# Reshaping a minibinder against cyanobacterial PilT

The target was a protein from Cyanophyceae annotated as twitching motility protein PilT, possibly a single domain of it. Its binding site combined an N-terminal β-strand with neighbouring helices and loops.

Target sequence: MQLLLDTHSFIWWSINSEKLSLTVQDLLFDRNNRLFLSVASVWEMQIKLQLGKLQLNPSLQELIKNQITINNLEIREHLTYAISNYT

Starting minibinder, 63 residues: MEDPEITLYVYRSPDGDLQVIAELKSGGETIYFVFAFEAKYTPDDPEVREYIRREIQAYLESQ

The binder's third strand paired with the target's first, with backbone hydrogen bonds running from binder Y32 and V34 to target Q2, L4 and D6. Its first two strands met target W12 and the stretch from target K19 to V24, while its helix reached target D6 and H78.

All structures and binding effects here are model predictions, and experiments might show something different. Every substitution was made in the binder, on the best design so far.

## Round 1: I31M

Binder I31, on the third strand, rested against target Q2. Replacing it with methionine was predicted to be helpful, and I31M was kept. M31 touched the same target residue, so the contacts did not explain the gain.

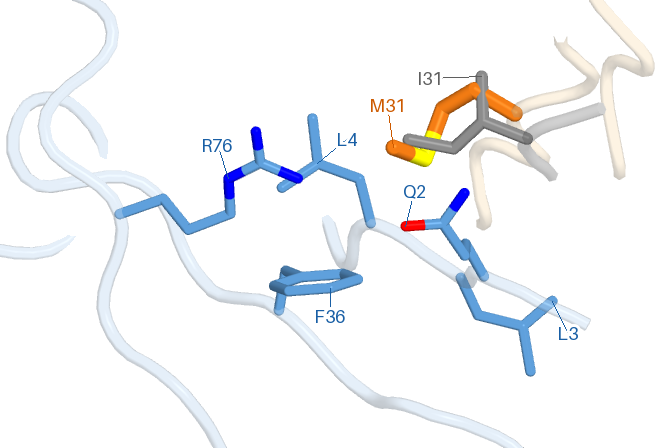
I31M beside target Q2, L4 and F36, with the old side chain gray, the new one orange and target residues blue. Throughout, dashed lines are the polar contacts of just the one model drawn; only those that persist from model to model count as bonds in the text.

## Round 2: I21V, F33I and A36S

Binder I21, on the second strand, grazed target V24 and L27. On the third, F33 lay against target L4, and A36 nestled among target H8, S9 and W12. The variant scored above the best design so far, and all three substitutions were carried forward.

V21 still grazed target V24, and I33 still covered target L4. S36 kept alanine's packing and added a side-chain hydrogen bond to target S9. Binder M31 also reached target L4, and binder E38 met target W12. A small hydroxyl finding a polar partner plausibly helped, though this round alone could not assign credit.

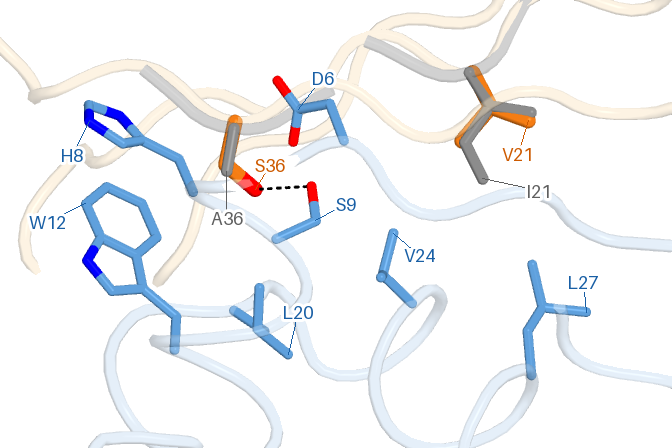
A36S and I21V with target H8, S9, W12, V24 and L27.

## Round 3: F37M

Binder F37, on the third strand, only brushed target W12. Methionine was predicted to be neutral and was not adopted. It made similarly faint contact, suggesting that the position contributed little. A new hydrogen bond from binder Y51 to target D6 brought no evident benefit.

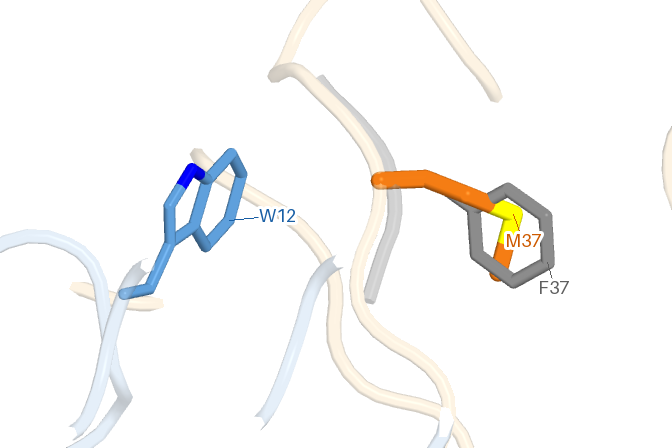
F37M next to target W12.

## Round 4: Q19M

Binder Q19, on the second strand, hydrogen-bonded to the backbone of target K19 and S21 and leaned on target L20 and V24. Q19M was predicted to be highly deleterious and was discarded.

The binder could no longer be placed reliably. Methionine is about as long as glutamine but lacks its amide, so losing the bonds to the target's backbone was a likely cause.

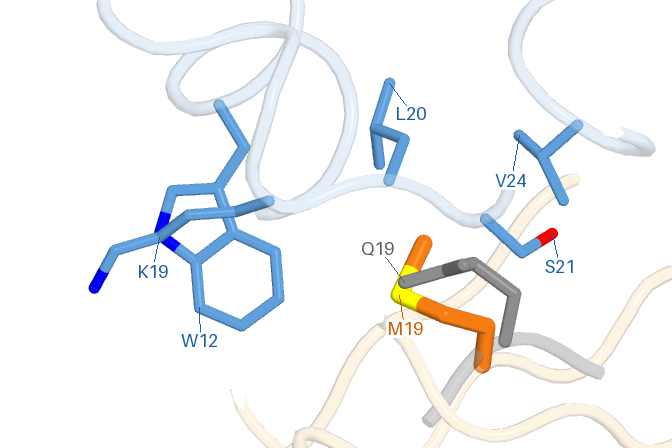
Q19M near target K19, L20, S21 and V24.

## Round 5: D17F, I33D and Y51K

Binder D17, on the second strand, touched target W12 and formed a salt bridge with target K19. I33 covered target L4, and Y51, on the binder's helix, skimmed target D6. This combination scored far below the best design so far and was dropped.

F17 kept the packing without the salt bridge, while K51 formed one with target D6. D33 stayed against target L4, but binder M31 and V34 lost some packing. Pressing a carboxylate against leucine may have unsettled the paired strand, although no substitution was tested alone.

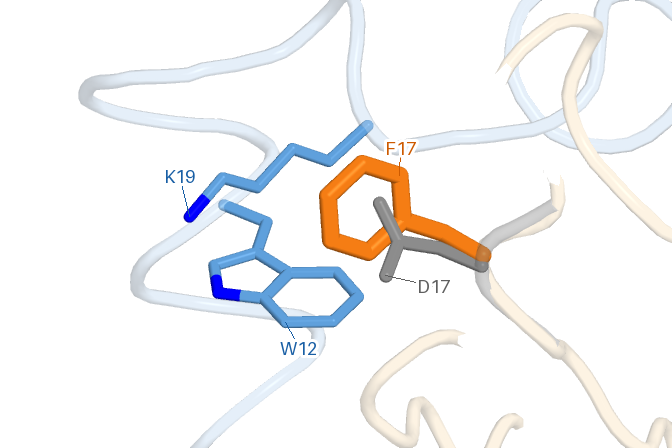
D17F beside target W12 and K19.

## Round 6: D17N, Q19L and S26Q

Along the binder's second strand, D17 paired with the charge of target K19, Q19 bonded to the backbone of target K19 and S21, and S26 had no lasting partner. Together the substitutions were predicted to be very harmful, and none was kept.

No dependable binding geometry emerged. Leucine's side chain cannot replace the amide's hydrogen bonds, so round 4 made Q19L the leading suspect.

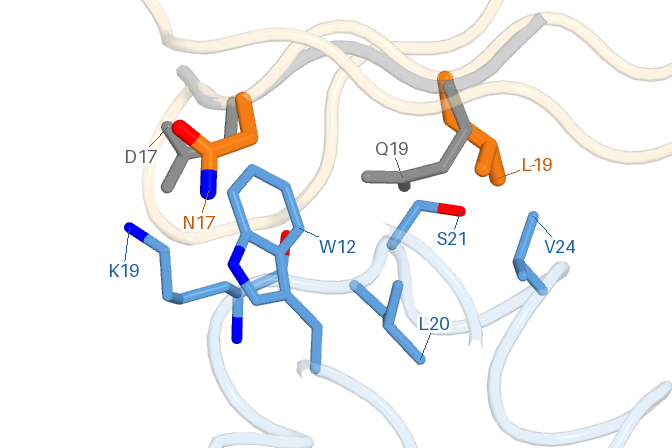
Q19L and D17N, laid onto the earlier design's pose, with target W12, K19 and S21.

## Round 7: S13F

Binder S13, on the first strand, sat against target K19 and L20. With phenylalanine there, the design scored far below the best design so far and was set aside. Its position on the target became uncertain, perhaps because a large ring could not fit the space a serine had occupied.

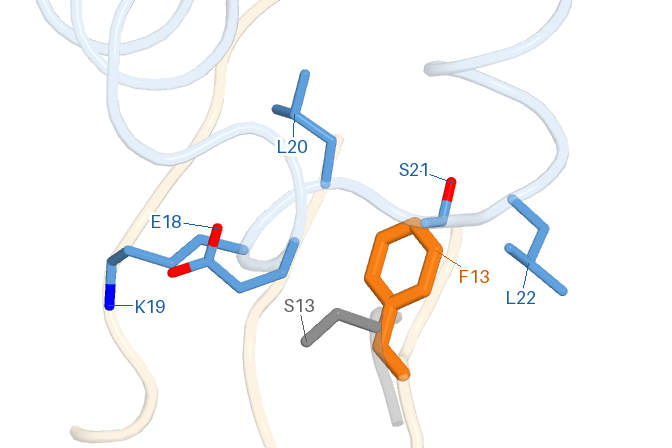
S13F, laid onto the earlier design's pose, near target E18, K19 and L20.

## Round 8: Y11T

Binder Y11, also on the first strand, lay across target T23 and V24. Threonine was predicted to be strongly deleterious, so tyrosine stayed. The modelled complex was too uncertain to read, but a short, branched side chain probably could not cover this helical surface as a ring did.

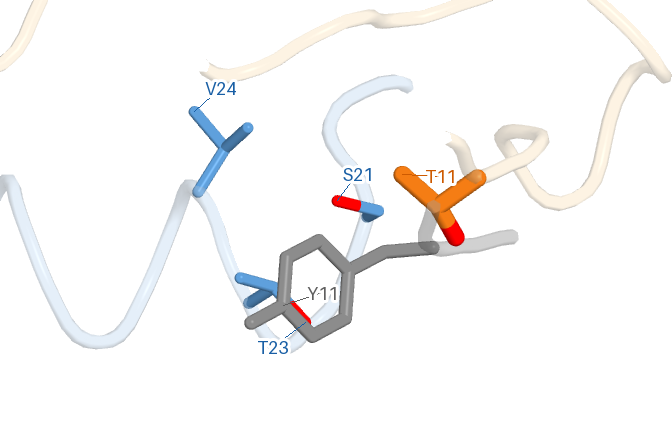
Y11T with target S21, T23 and V24.

## Round 9: S36A

Binder S36 sat among target H8, S9 and W12, hydrogen-bonding to that serine. Restoring the original alanine was predicted to be harmful, and S36 was retained.

A36 had the same packing partners but no side-chain bond to target S9, and binder E38 lost touch with target W12. This reversal isolated one part of round 2 and supported a useful role for the hydroxyl.

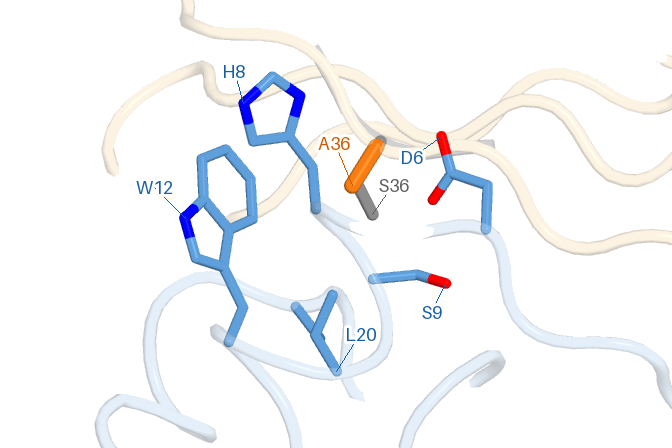
S36A among target D6, H8, S9 and W12.

## Round 10: R12D, Q19L and F35K

Binder R12, on the first strand, grazed target S21, Q19 bonded to the target's backbone nearby, and F35, on the third strand, rested on target D6. The variant scored far below the best design so far and was rejected.

It found no convincing placement, so any pairing of K35 with target D6 could not be assessed. Removing the Q19 amide was again a plausible cause, though the other substitutions may have contributed.

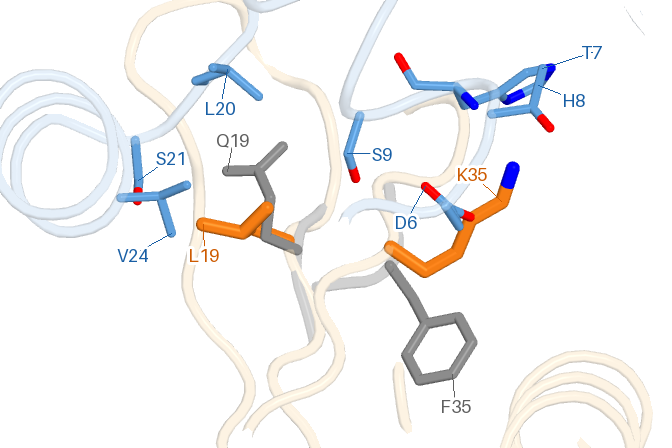
Q19L and F35K, laid onto the earlier design's pose, with target D6, L20, S21 and V24.

## Round 11: I33L

Binder I33 lay against target L4. Its isomer leucine was predicted to be harmless but offered no advantage, so isoleucine remained. L33 preserved the contact, although binder V34 lost its packing against target S9. Either aliphatic shape seemed to suit this nonpolar spot.

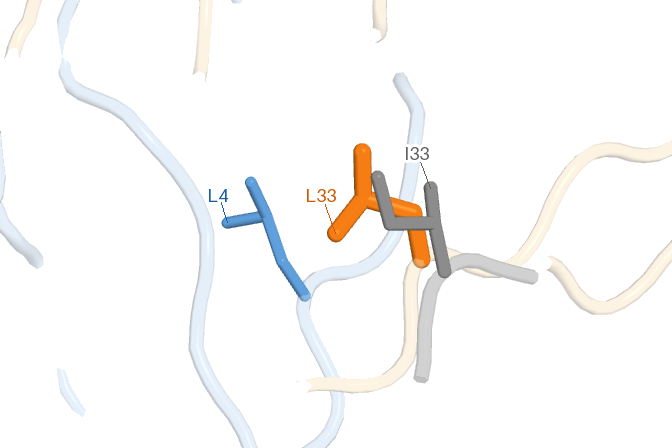
I33L against target L4.

## Round 12: D17N, F35M and E55F

Binder D17 touched target W12 and held its salt bridge to target K19, F35 rested on target D6, and E55, on the helix, had no consistent contact. The set was predicted to be beneficial and became the best design so far.

N17 and M35 kept their predecessors' packing, while F55 reached target L4 and D6 and binder Y51 hydrogen-bonded to target D6. The salt bridge disappeared, as did binder Q19's bond to target K19 and some third-strand packing. Extra coverage from the helix may have outweighed those losses, though E55F was not isolated. The salt bridge was evidently dispensable here.

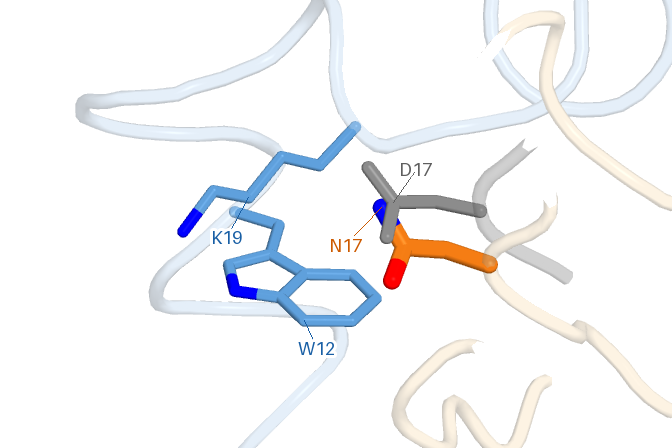
D17N beside target W12 and K19.

## Round 13: S13D, Q19F and Y32H

Binder S13 touched target K19 and L20, Q19 hydrogen-bonded to target S21, and Y32, in the paired strand, lay over target M1 and L3. Changing all three was predicted to be severely harmful, and the variant was abandoned.

No trustworthy arrangement was found. Losing the Q19 amide fitted the earlier pattern, leaving the separate effects of S13D and Y32H unknown.

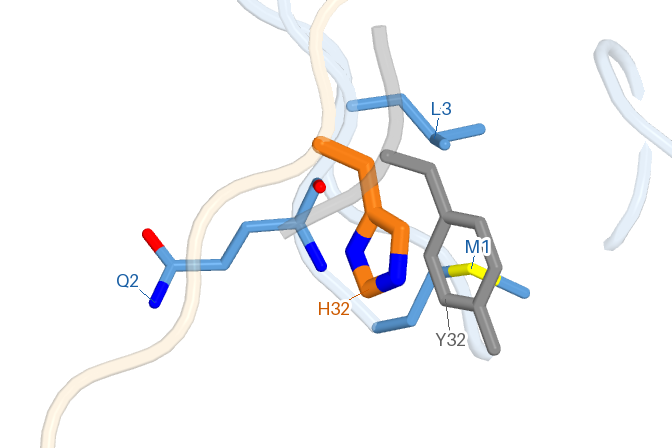
Y32H with target M1, Q2 and L3.

## Round 14: R12N, E61Y and S62Y

Binder R12 brushed target S21. At the end of the binder's helix, E61 grazed target Y81 and S62 met target H78. The variant scored about level with the best design so far and was not taken forward.

N12 still brushed target S21, Y61 had no stable partner, and Y62 shifted to target A82. These positions appeared peripheral, with little to gain from larger rings.

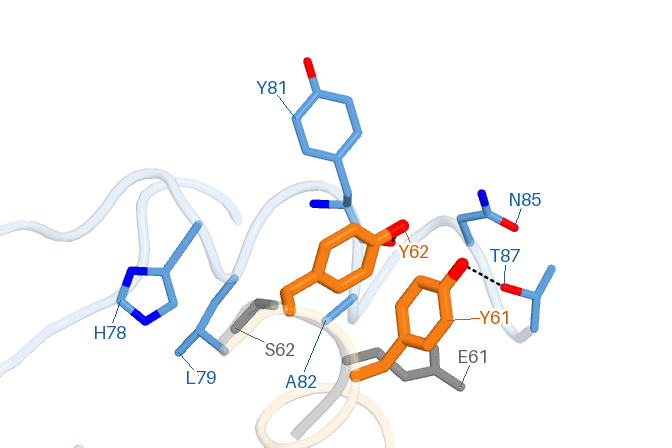
S62Y and E61Y near target H78, Y81 and A82.

## Round 15: Y11H

Binder Y11 covered target T23 and V24. Histidine was predicted to be neutral, and tyrosine was kept. H11 held only the contact with target T23. Set against the threonine result, this suggested that even a smaller, more polar ring could serve.

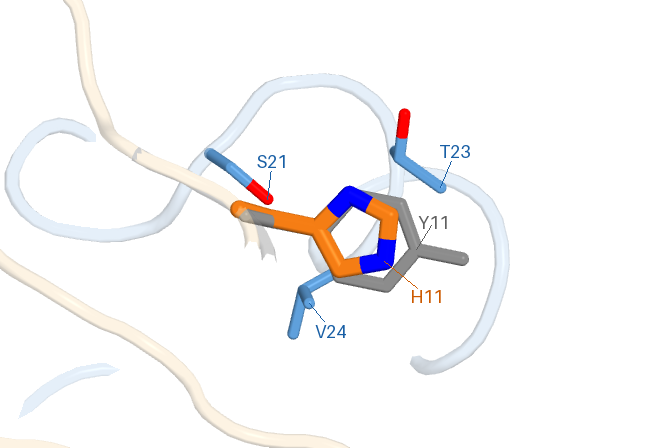
Y11H with target S21, T23 and V24.

## Round 16: M31D, A58Y and Y59V

By now, binder M31 touched target Q2, L3 and F36. On the binder's helix, A58 had no regular contact and Y59 met target L4. These substitutions were predicted to be strongly deleterious and were discarded.

D31 merely grazed target Q2, while binder I33 and V34 lost their packing against target L4 and L3, respectively. Y58 reached target S38 and A40, and V59 still met target L4. A short, charged residue in a largely nonpolar patch probably loosened the strand, as suspected in round 5, but the helix changes could share the blame.

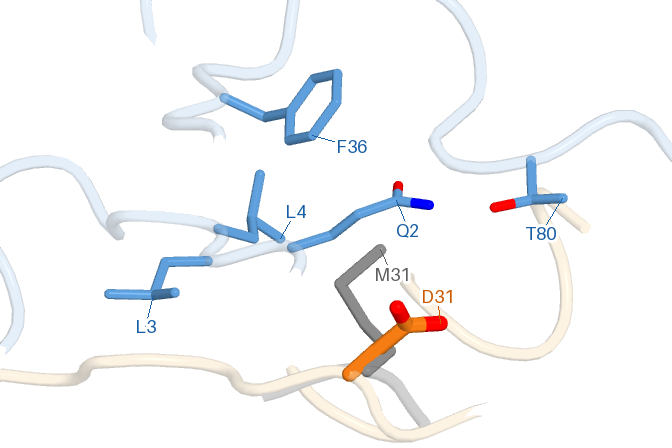
M31D near target Q2, L3, L4 and F36.

## Round 17: Q19M, R54K and Q63M

Binder Q19 hydrogen-bonded to target S21 and leaned on target L20 and V24. Neither R54, on the binder's helix, nor its terminal Q63 engaged the target steadily. The variant scored below the best design so far and was not kept.

This time the complex held together with M19, which touched target L20, S21 and V24 without hydrogen bonding, and K54 reached target Y86. Consistent with round 4, packing alone seemed a poor replacement for the amide.

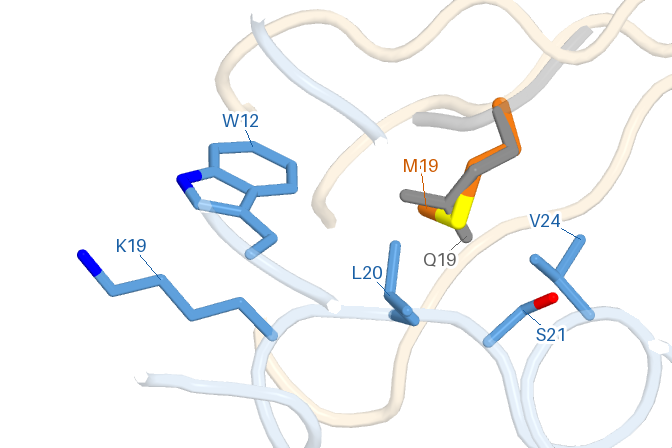
Q19M beside target L20, S21 and V24.

## Round 18: Y11F

Binder Y11 spanned target T23 and V24. Removing its hydroxyl was predicted to be harmless, with no gain to carry forward. F11 kept both contacts, suggesting that the ring was the useful part of tyrosine.

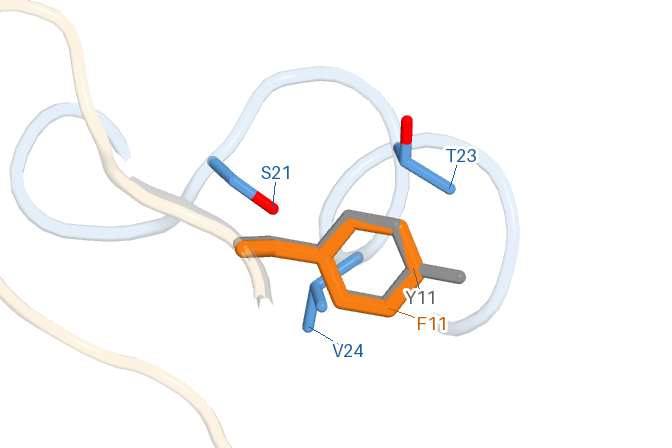
Y11F with target S21, T23 and V24.

## The final design

The best design overall came from round 12 and carried D17N, I21V, I31M, F33I, F35M, A36S and E55F. It scored far above the starting design, and its interface was predicted with confidence.

Final sequence: MEDPEITLYVYRSPDGNLQVVAELKSGGETMYIVMSFEAKYTPDDPEVREYIRRFIQAYLESQ

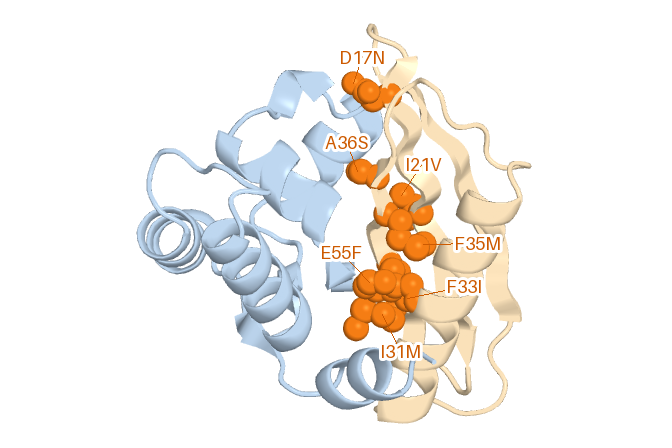
The whole final complex, with the target pale blue, the binder pale orange and side chains that differ from the start as orange spheres.

## What this target wants from a binder

The predictions favored a strand paired with the target's N-terminus through binder Y32 and V34, supported by nonpolar side chains: methionine at binder position 31, and isoleucine or leucine at 33. Serine was preferred over alanine at 36, where it bonded to target S9. Binder F55 and Y59 added cover over target L4, although their individual value was untested.

Across the rest of the site, the predictions favored glutamine at binder position 19 to bond with target S21, an aromatic ring at 11 against target T23, and the small serine at 13. Binder position 17 did not require a charge.

They argued against nonpolar replacements for binder Q19, a bulky ring at 13 and loss of the ring at 11. More tentatively, since it appeared only alongside other substitutions, they disfavored aspartate at binder positions 31 and 33.